Biochemist: What surface does this 69-residue minibinder cover on its target, a PBS lyase from Desulfuromonadales?

The target sequence: MSQDRIQALQKILKDPDASVRQAAADSLDALEARGSLQSLIEQLRTGDRGQRIAAVCALEQVQSPGVFVPLLAALKNDDPDLRAAVARVLGSKRHPKTLGALVKALKDPVPGVQAEIIRALSAFSDRRIPACLAPYLKGGDEVALAAIDALAHLGFAEGEPFLLESLGDERSAVRRGAAAALGRLNQ

The starting binder: MEDFFDEDDIEEFAEYIEQMSPPMVRFLVMLFRENFGGDDDDDPHPDGEDDEELRRRLLFRVKKIFREA

The two are predicted to dock like this:
């Protein structure tokens, strides 16, 4: 713990120079965020199920690039509710360098987690995502409908061929979703 | 399906790991062991390892997420 650093920085918040005050404030904010990150990572590592899920949700509010390695580690946790929460947080942050990890996670064995990863992918602005979602249009109902919703939300024209194919799906809910999604695609 | 992984993506995470304090690196190595334990016999407990080796192990685990389903 850098308590001496914190105390010294707090004292110079009163420095007569505005740029020195700003540097001190910025450093104090960074140290606070780092301390919060350490506490949340420890909770994620040693907490019970509810505490681990709460830690993942709290990481969403931490404005530090240091959140991503812990979130990536938790994406492989044996608890599907935790994996789903991680996927949601990664989608909320939308850091481009985490996109590949979410795509790999689509092979999750739990349909609810697959659906949440599909939802998270729809938050990224990458026109390669529709092709990654295409196999999931043939999945079970929850997964297929999530994929249709994601294609519609993304709105990329690259989704059109897959949605056109889904117009022939044996399930009326899939056909209805595909028809609606086609109306939402950009040009 | 296209491969979303390239070396430039890993460079950013390598930089994050390089900037981490040694206690944070150890925490994350332990977190990966707990999430991937039993899947890798070459993942020993981090006690006694130097900081550079732990950072290398942590980066290896991050790369594995992008390269394995």
């Amino acid at each position: 713990m850098s308590q001496d650093r914190i105390q010294a920085l707090q004292k110079i918040l009163k420095d007569p120079d505005a740029s020195v005050r700003q540097a001190a404030a910025d450093s104090l904010d960074a140290l606070e965020a780092r301390g919060s990150l350490q506490s949340l990572i420890e909770q994620l590592r040693t907490g019970d199920r509810g505490q681990r899920i709460a830690a993942v949700c709290a990481l969403e509010q931490v404005q530090s690039p240091g959140v991503f390695v812990p979130l990536l580690a938790a994406l492989k946790n044996d608890d599907p509710d935790l994996r789903a929460a991680v996927a949601r947080v990664l989608g909320s942050k939308r850091h481009p360098k985490t996109l590949g990890a979410l795509v790999k996670a689509l092979k999750d064995p739990v349909p609810g987690v697959q659906a949440e990863i599909i939802r998270a992918l729809s938050a990224f602005s990458d026109r390669r995502i529709p092709a990654c979602l295409a196999p999931y249009l043939k999945g079970g109902d929850e997964v297929a409908l999530a994929a249709i919703d994601a294609l519609a939300h993304l709105g990329f024209a690259e989704g059109e061929p897959f949605l056109l194919e889904s117009l022939g799906d044996e399930r009326s809910a899939v056909r209805r979703g595909a028809a609606a999604a086609l109306g939402r695609l950009n040009q | 399906m296209e491969d979303f992984f390239d070396e430039d993506d890993i460079e950013e995470f390598a930089e994050y790991i390089e900037q981490m304090s040694p206690p944070m690196v150890r925490f994350l190595v332990m977190l990966f062991r707990e999430n991937f334990g039993g899947d890798d016999d070459d993942d020993p407990h981090p006690d006694g390892e130097d900081d550079e080796e732990l950072r290398r192990r942590l980066l290896f685990r991050v790369k594995k997420i992008f390269r394995e389903a």

Structural biologist: A mostly helical face, with hydrophobic side chains bordered by lysines and arginines. The complexes are modelled, so every structure and binding outcome is a prediction rather than a measurement.

Biochemist: Does mutating the binder's glutamate 12 to tyrosine make predicted binding tighter or looser?

Structural biologist: Much tighter, and this mutant becomes the baseline. Glu12 hydrogen-bonds to target His95 and touches Lys97. Tyrosine lies against both, so its broad ring probably covers them better. Binder Tyr16 also gains a hydrogen bond to the target's Gly66 backbone.

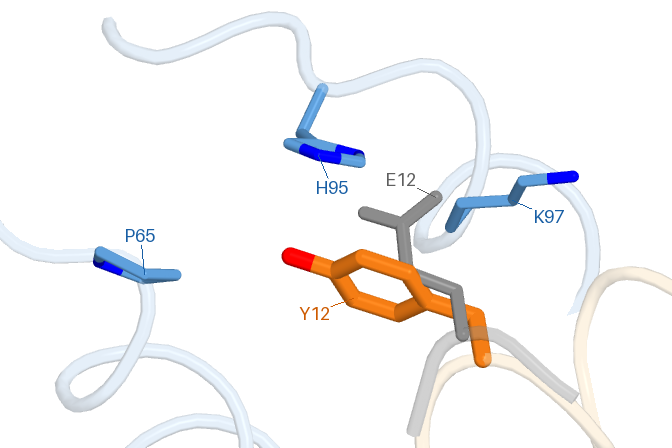
Glutamate 12 (gray) to tyrosine (orange), with target Pro65, His95 and Lys97 in blue. Here and below, any dashes link polar atoms that lie close in one sampled model; a bond that most other predictions lack is treated as absent in the text.

Biochemist: Is modelled binding preserved, improved or reduced by tyrosine 16 to tryptophan?

Structural biologist: Reduced. Tryptophan still meets target Pro65 but loses both the packing and the hydrogen bond at Gly66, plausibly because it lacks tyrosine's hydroxyl.

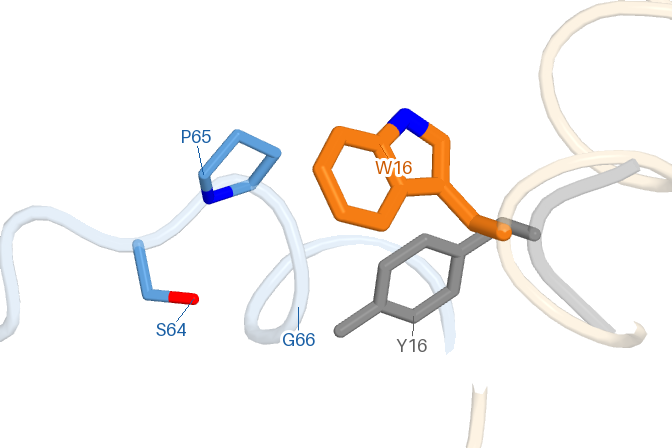
Tyrosine 16 to tryptophan, beside target Pro65 and Gly66.

Biochemist: With tyrosine 12 to histidine and valine 62 to lysine, is the mutant expected to bind less well?

Structural biologist: Yes, far less well, with no reliable placement on the target. Histidine offers target His95 and Lys97 a smaller ring, and lysine brings charge near hydrophobic Val69 and Leu72. Either could be responsible.

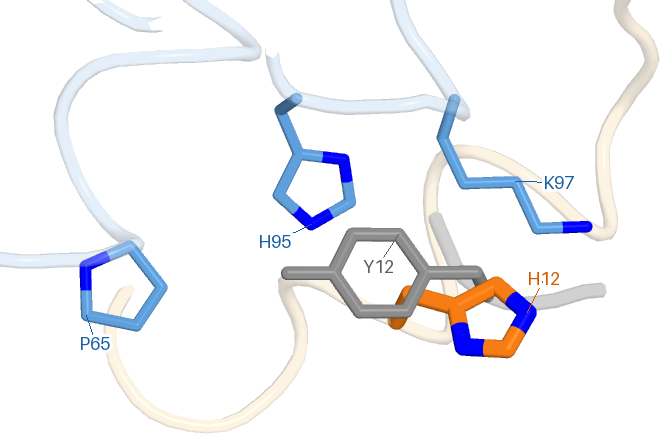
Tyrosine 12 to histidine, near target His95 and Lys97.

Biochemist: Does methionine 20 to tyrosine reduce predicted affinity?

Structural biologist: No, it stays about level, and the baseline stands. Tyrosine keeps the contact with target Val69 and hydrogen-bonds to the Gly66 backbone. However, binder Phe13 loses target Phe68 and Val69, perhaps cancelling the gain.

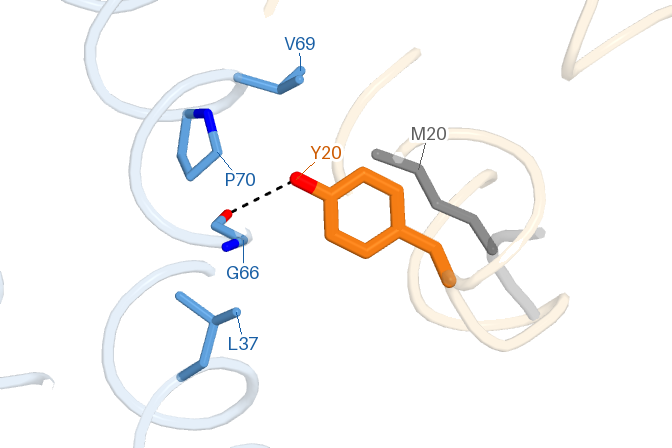
Methionine 20 to tyrosine, beside target Gly66 and Val69.

Biochemist: Do methionine 30 to phenylalanine and leucine 31 to arginine give tighter or looser computed binding?

Structural biologist: Far looser, and the arrangement becomes uncertain. Binder Leu31 normally nestles among target Leu44, Arg45, Pro70 and Ala73, while binder Met30 touches that same arginine. A positive charge probably suits this site poorly, though the two effects cannot be separated.

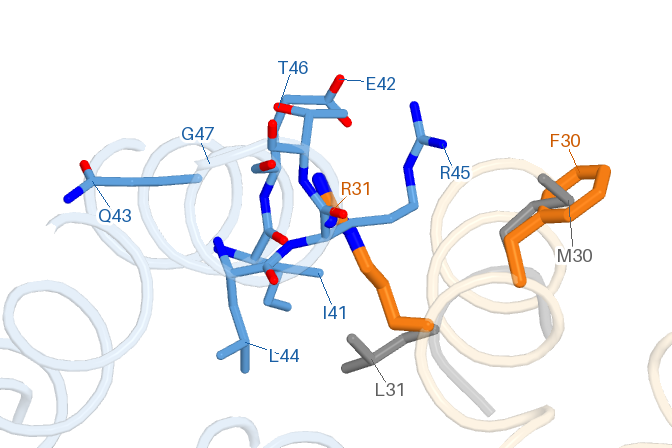
Methionine 30 to phenylalanine and leucine 31 to arginine, near target Leu44 and Arg45.

Biochemist: Is predicted binding preserved after phenylalanine 13 to leucine, phenylalanine 27 to tyrosine, asparagine 35 to aspartate and arginine 67 to phenylalanine?

Structural biologist: It is greatly reduced, leaving no trustworthy complex. The mutations may disturb binder Phe13's packing against target Phe68, Val69, Leu72 and Lys97, or binder Asn35's hydrogen bond to target Asn77.

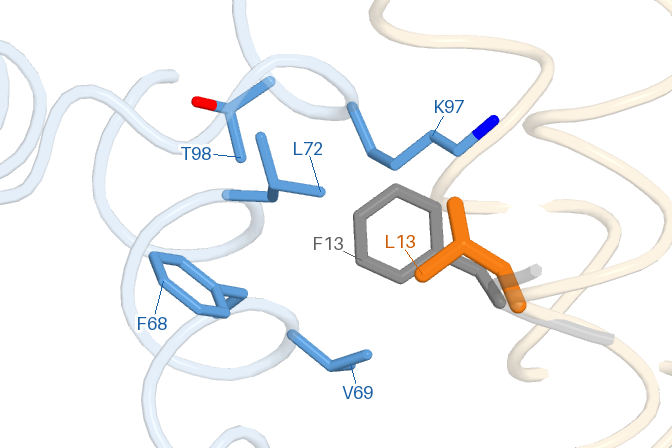
Phenylalanine 13 to leucine, among target Phe68, Val69, Leu72 and Lys97.

Biochemist: Take tyrosine 12 to leucine, tyrosine 16 to methionine, isoleucine 65 to histidine and arginine 67 to lysine. Is that mutant predicted to bind less well?

Structural biologist: Yes, by a wide margin, and its position is unclear. Two rings that cover target Pro65, His95 and Lys97 disappear, and a polar histidine replaces the isoleucine against target Leu72 and Ala101. Several losses may add up.

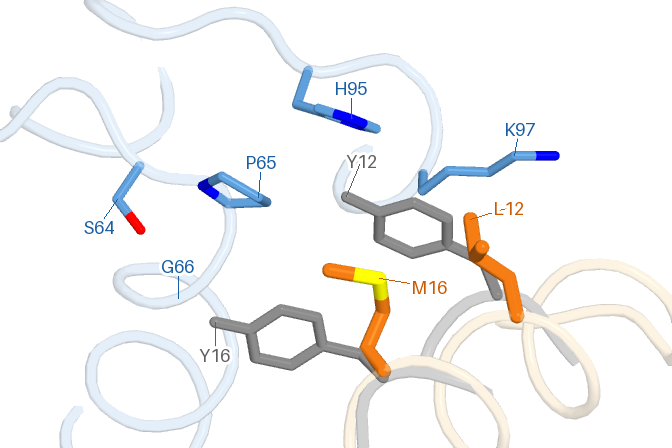
Tyrosine 12 to leucine and tyrosine 16 to methionine, near target Pro65, His95 and Lys97.

Biochemist: Does leucine 28 to isoleucine reduce computed affinity?

Structural biologist: Yes, it does. Leucine spans target Ile41, Val69 and Pro70, whereas isoleucine misses Ile41. Branching closer to the backbone seems to fit less well in this baseline.

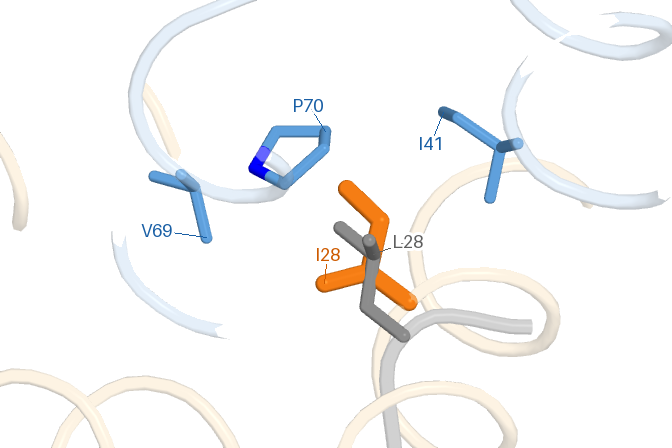
Leucine 28 to isoleucine, with target Ile41, Val69 and Pro70.

Biochemist: Is modelled binding tighter or looser with aspartate 3 to histidine, phenylalanine 13 to isoleucine, glutamate 34 to aspartate and glutamate 68 to aspartate?

Structural biologist: Much looser, without a dependable structure to inspect. Possible causes include removing the binder's ring at 13 and shortening Glu34, which forms a salt bridge with target Arg45.

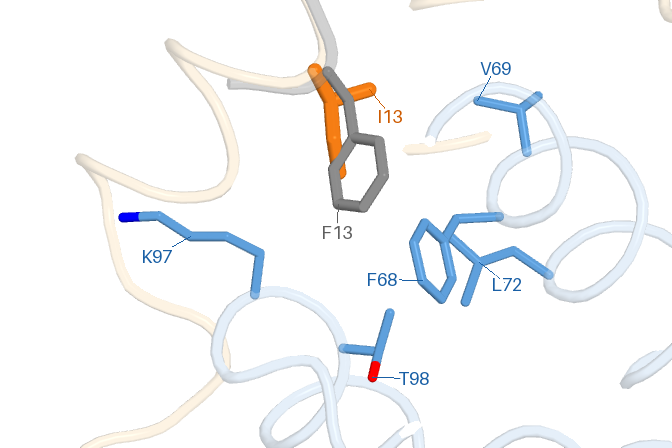
Phenylalanine 13 to isoleucine, near target Val69, Leu72 and Lys97.

Biochemist: Does asparagine 35 to glutamate preserve, improve or reduce predicted binding?

Structural biologist: It reduces it. Glutamate keeps asparagine's contacts with target Ala73 and Asn77 and even adds a hydrogen bond to the Asn77 backbone, so the contacts don't explain the decline.

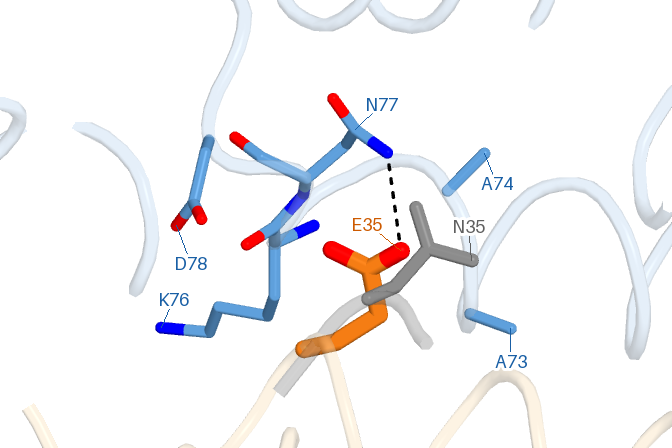
Asparagine 35 to glutamate, beside target Ala73 and Asn77.

Biochemist: Is weaker binding expected from isoleucine 10 to glutamate, tyrosine 16 to glutamate, methionine 20 to tyrosine and isoleucine 65 to valine?

Structural biologist: No, it is predicted to be stronger, and all four enter the baseline. Glu16 hydrogen-bonds to the backbone of target Phe68 and Val69, near the start of a helix, where carboxylates often fit well. Binder Tyr20 takes over the bond to target Gly66. On the binder, Val65 touches less than isoleucine does, and position 10 has no lasting contact either way. Tyr20 alone is neutral, so the gain presumably involves the other mutations.

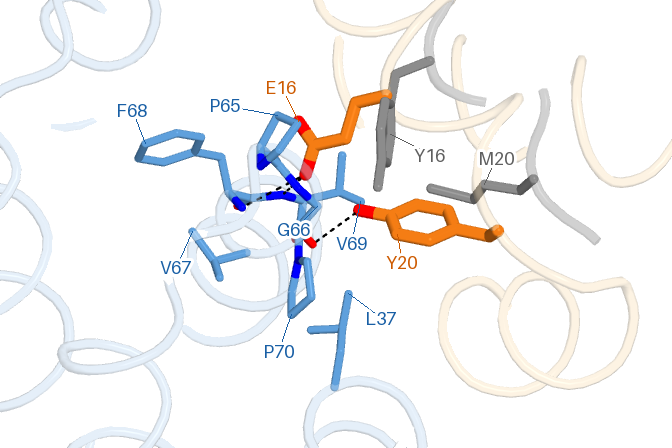
Tyrosine 16 to glutamate and methionine 20 to tyrosine, with target Gly66, Phe68 and Val69.

Biochemist: Do glutamine 19 to alanine and leucine 28 to isoleucine lower modelled affinity?

Structural biologist: No, it is about the same, and neither is kept. Gln19 only grazes the target, so alanine gives up little. This time Ile28 holds target Ile41 and Pro70 but loses Val69. Its cost apparently depends on the surrounding sequence.

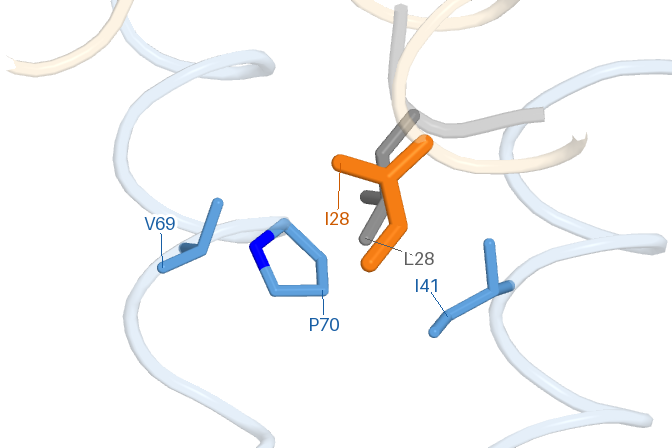
Leucine 28 to isoleucine, beside target Ile41, Val69 and Pro70.

Biochemist: Do phenylalanine 32 to serine and valine 62 to alanine tighten or loosen predicted binding?

Structural biologist: They loosen it sharply, and no convincing complex emerges. Both original side chains touch target Val69, and the phenylalanine also covers Leu72 and Ala73. Smaller replacements probably leave this hydrophobic patch poorly filled.

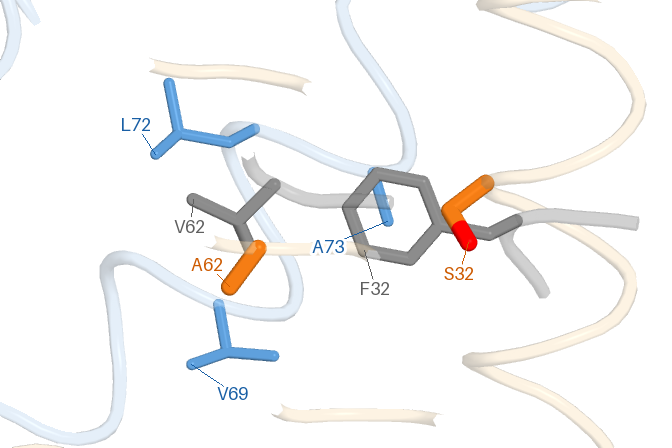
Phenylalanine 32 to serine and valine 62 to alanine, near target Val69, Leu72 and Ala73.

Biochemist: Is computed binding preserved, improved or reduced by phenylalanine 13 to tyrosine and glutamine 19 to glycine?

Structural biologist: Preserved, with the baseline unchanged. The ring still rests on target Leu72 and Lys97, adding Val69 and a hydrogen bond to the Lys97 backbone. Glycine makes no steady contact, and binder Tyr12 and Glu16 lose their packing against target Phe68, possibly offsetting the additions.

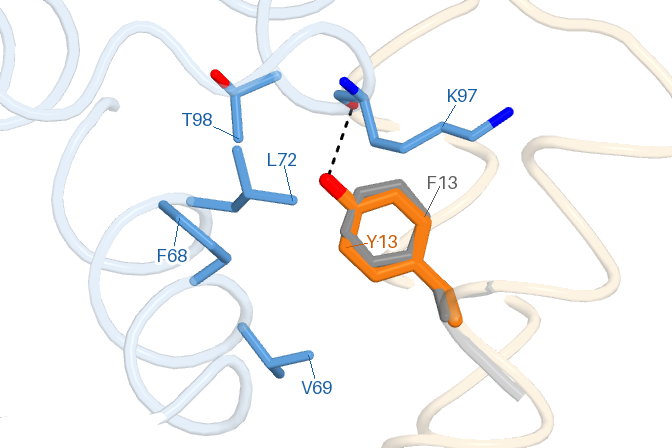
Phenylalanine 13 to tyrosine, with target Val69, Leu72 and Lys97.

Biochemist: Is the glutamate 2 to isoleucine mutant predicted to bind less well?

Structural biologist: No, about as well, and it isn't carried forward. Isoleucine leans on target Arg128, which glutamate only brushes in this baseline, while binder Met1 loses target Val103. It looks like an even trade.

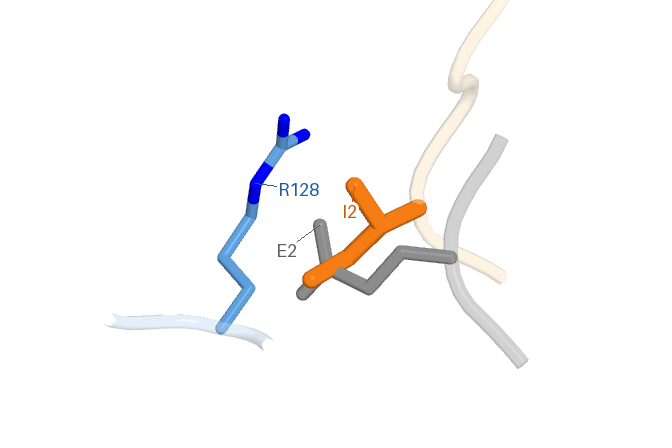
Glutamate 2 to isoleucine, beside target Arg128.

Biochemist: Does expected affinity fall with proline 23 to alanine, phenylalanine 32 to leucine, glutamate 68 to leucine and alanine 69 to glutamate?

Structural biologist: Yes, steeply. Leu32 keeps target Ala73 but loses Val69 and Leu72, while the other three positions skim the target before and after. That suggests the missing ring matters, without isolating it.

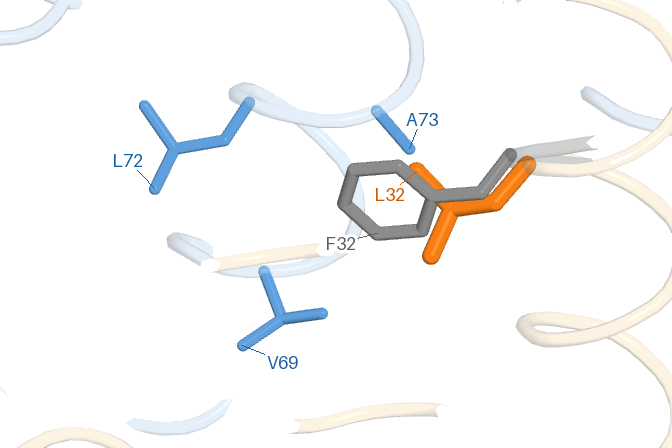
Phenylalanine 32 to leucine, with target Val69, Leu72 and Ala73.

Biochemist: Is modelled binding tighter or looser after phenylalanine 27 to glutamate and phenylalanine 36 to leucine?

Structural biologist: Tighter, and both join the baseline. Where Phe27 simply rests against target Arg45, glutamate forms a salt bridge, which may outweigh repulsion from target Glu42. Binder Leu36 keeps target Lys76 but gives up Ala73. Either mutation could supply the gain.

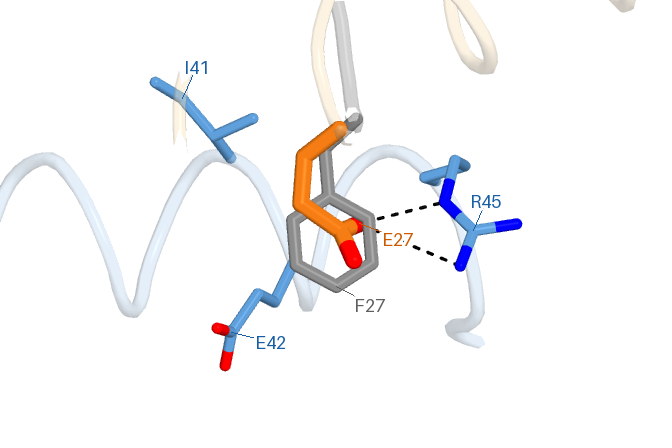
Phenylalanine 27 to glutamate, near target Glu42 and Arg45.

Biochemist: Is the methionine 24 to threonine mutant expected to bind less well?

Structural biologist: Yes, far less well, and it cannot be placed with confidence. Methionine reaches target Leu37 and Gln38. Threonine is probably too short, and is also less suited to a helix.

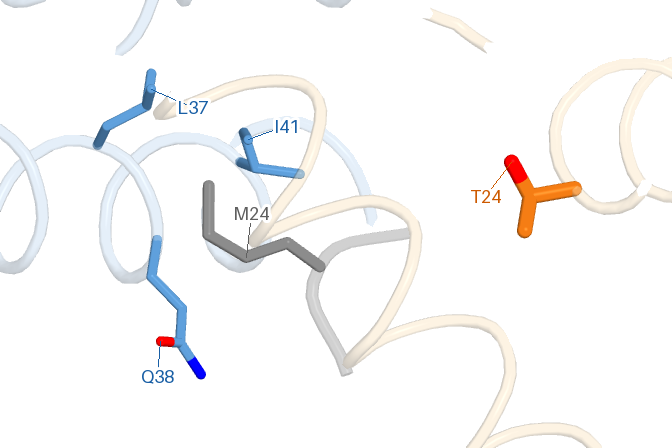
Methionine 24 to threonine, near target Leu37 and Gln38.

Biochemist: Which design comes out best overall?

Structural biologist: The baseline carrying Glu10, Tyr12, Glu16, Tyr20, Glu27, Leu36 and Val65, which is predicted to bind far better than the starting binder.

Its sequence: MEDFFDEDDEEYFAEEIEQYSPPMVRELVMLFRENLGGDDDDDPHPDGEDDEELRRRLLFRVKKVFREA

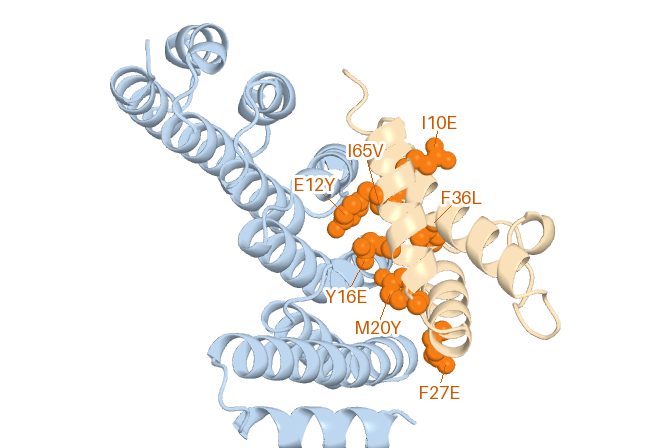
The final complex, with the target pale blue, the binder pale orange and mutated side chains as orange spheres.

Biochemist: So what does this target want from a binder?

Structural biologist: The predictions favor hydrophobic cover over target Val69, Pro70, Leu72 and Ala73, supplied by aromatic rings at binder positions 13 and 32 and leucines at 28 and 31. They also favor binder Met24 reaching target Leu37, and binder Tyr12 against target His95 and Lys97.

Around that core, they favor binder Glu16 and Tyr20 together near target Pro65 and Gly66, although the glutamate's backbone hydrogen bonds do not persist in the final model. Binder glutamates at 27 and 34 pair with target Arg45, and binder Asn35 with target Asn77.

They argue against threonine at binder position 24 and glutamate at 35, and against replacing Tyr16 with tryptophan. Shrinking the core side chains or putting charge among them also looks costly, though that evidence comes only from combined mutations. An extra hydrogen bond alone is no guarantee of tighter predicted binding.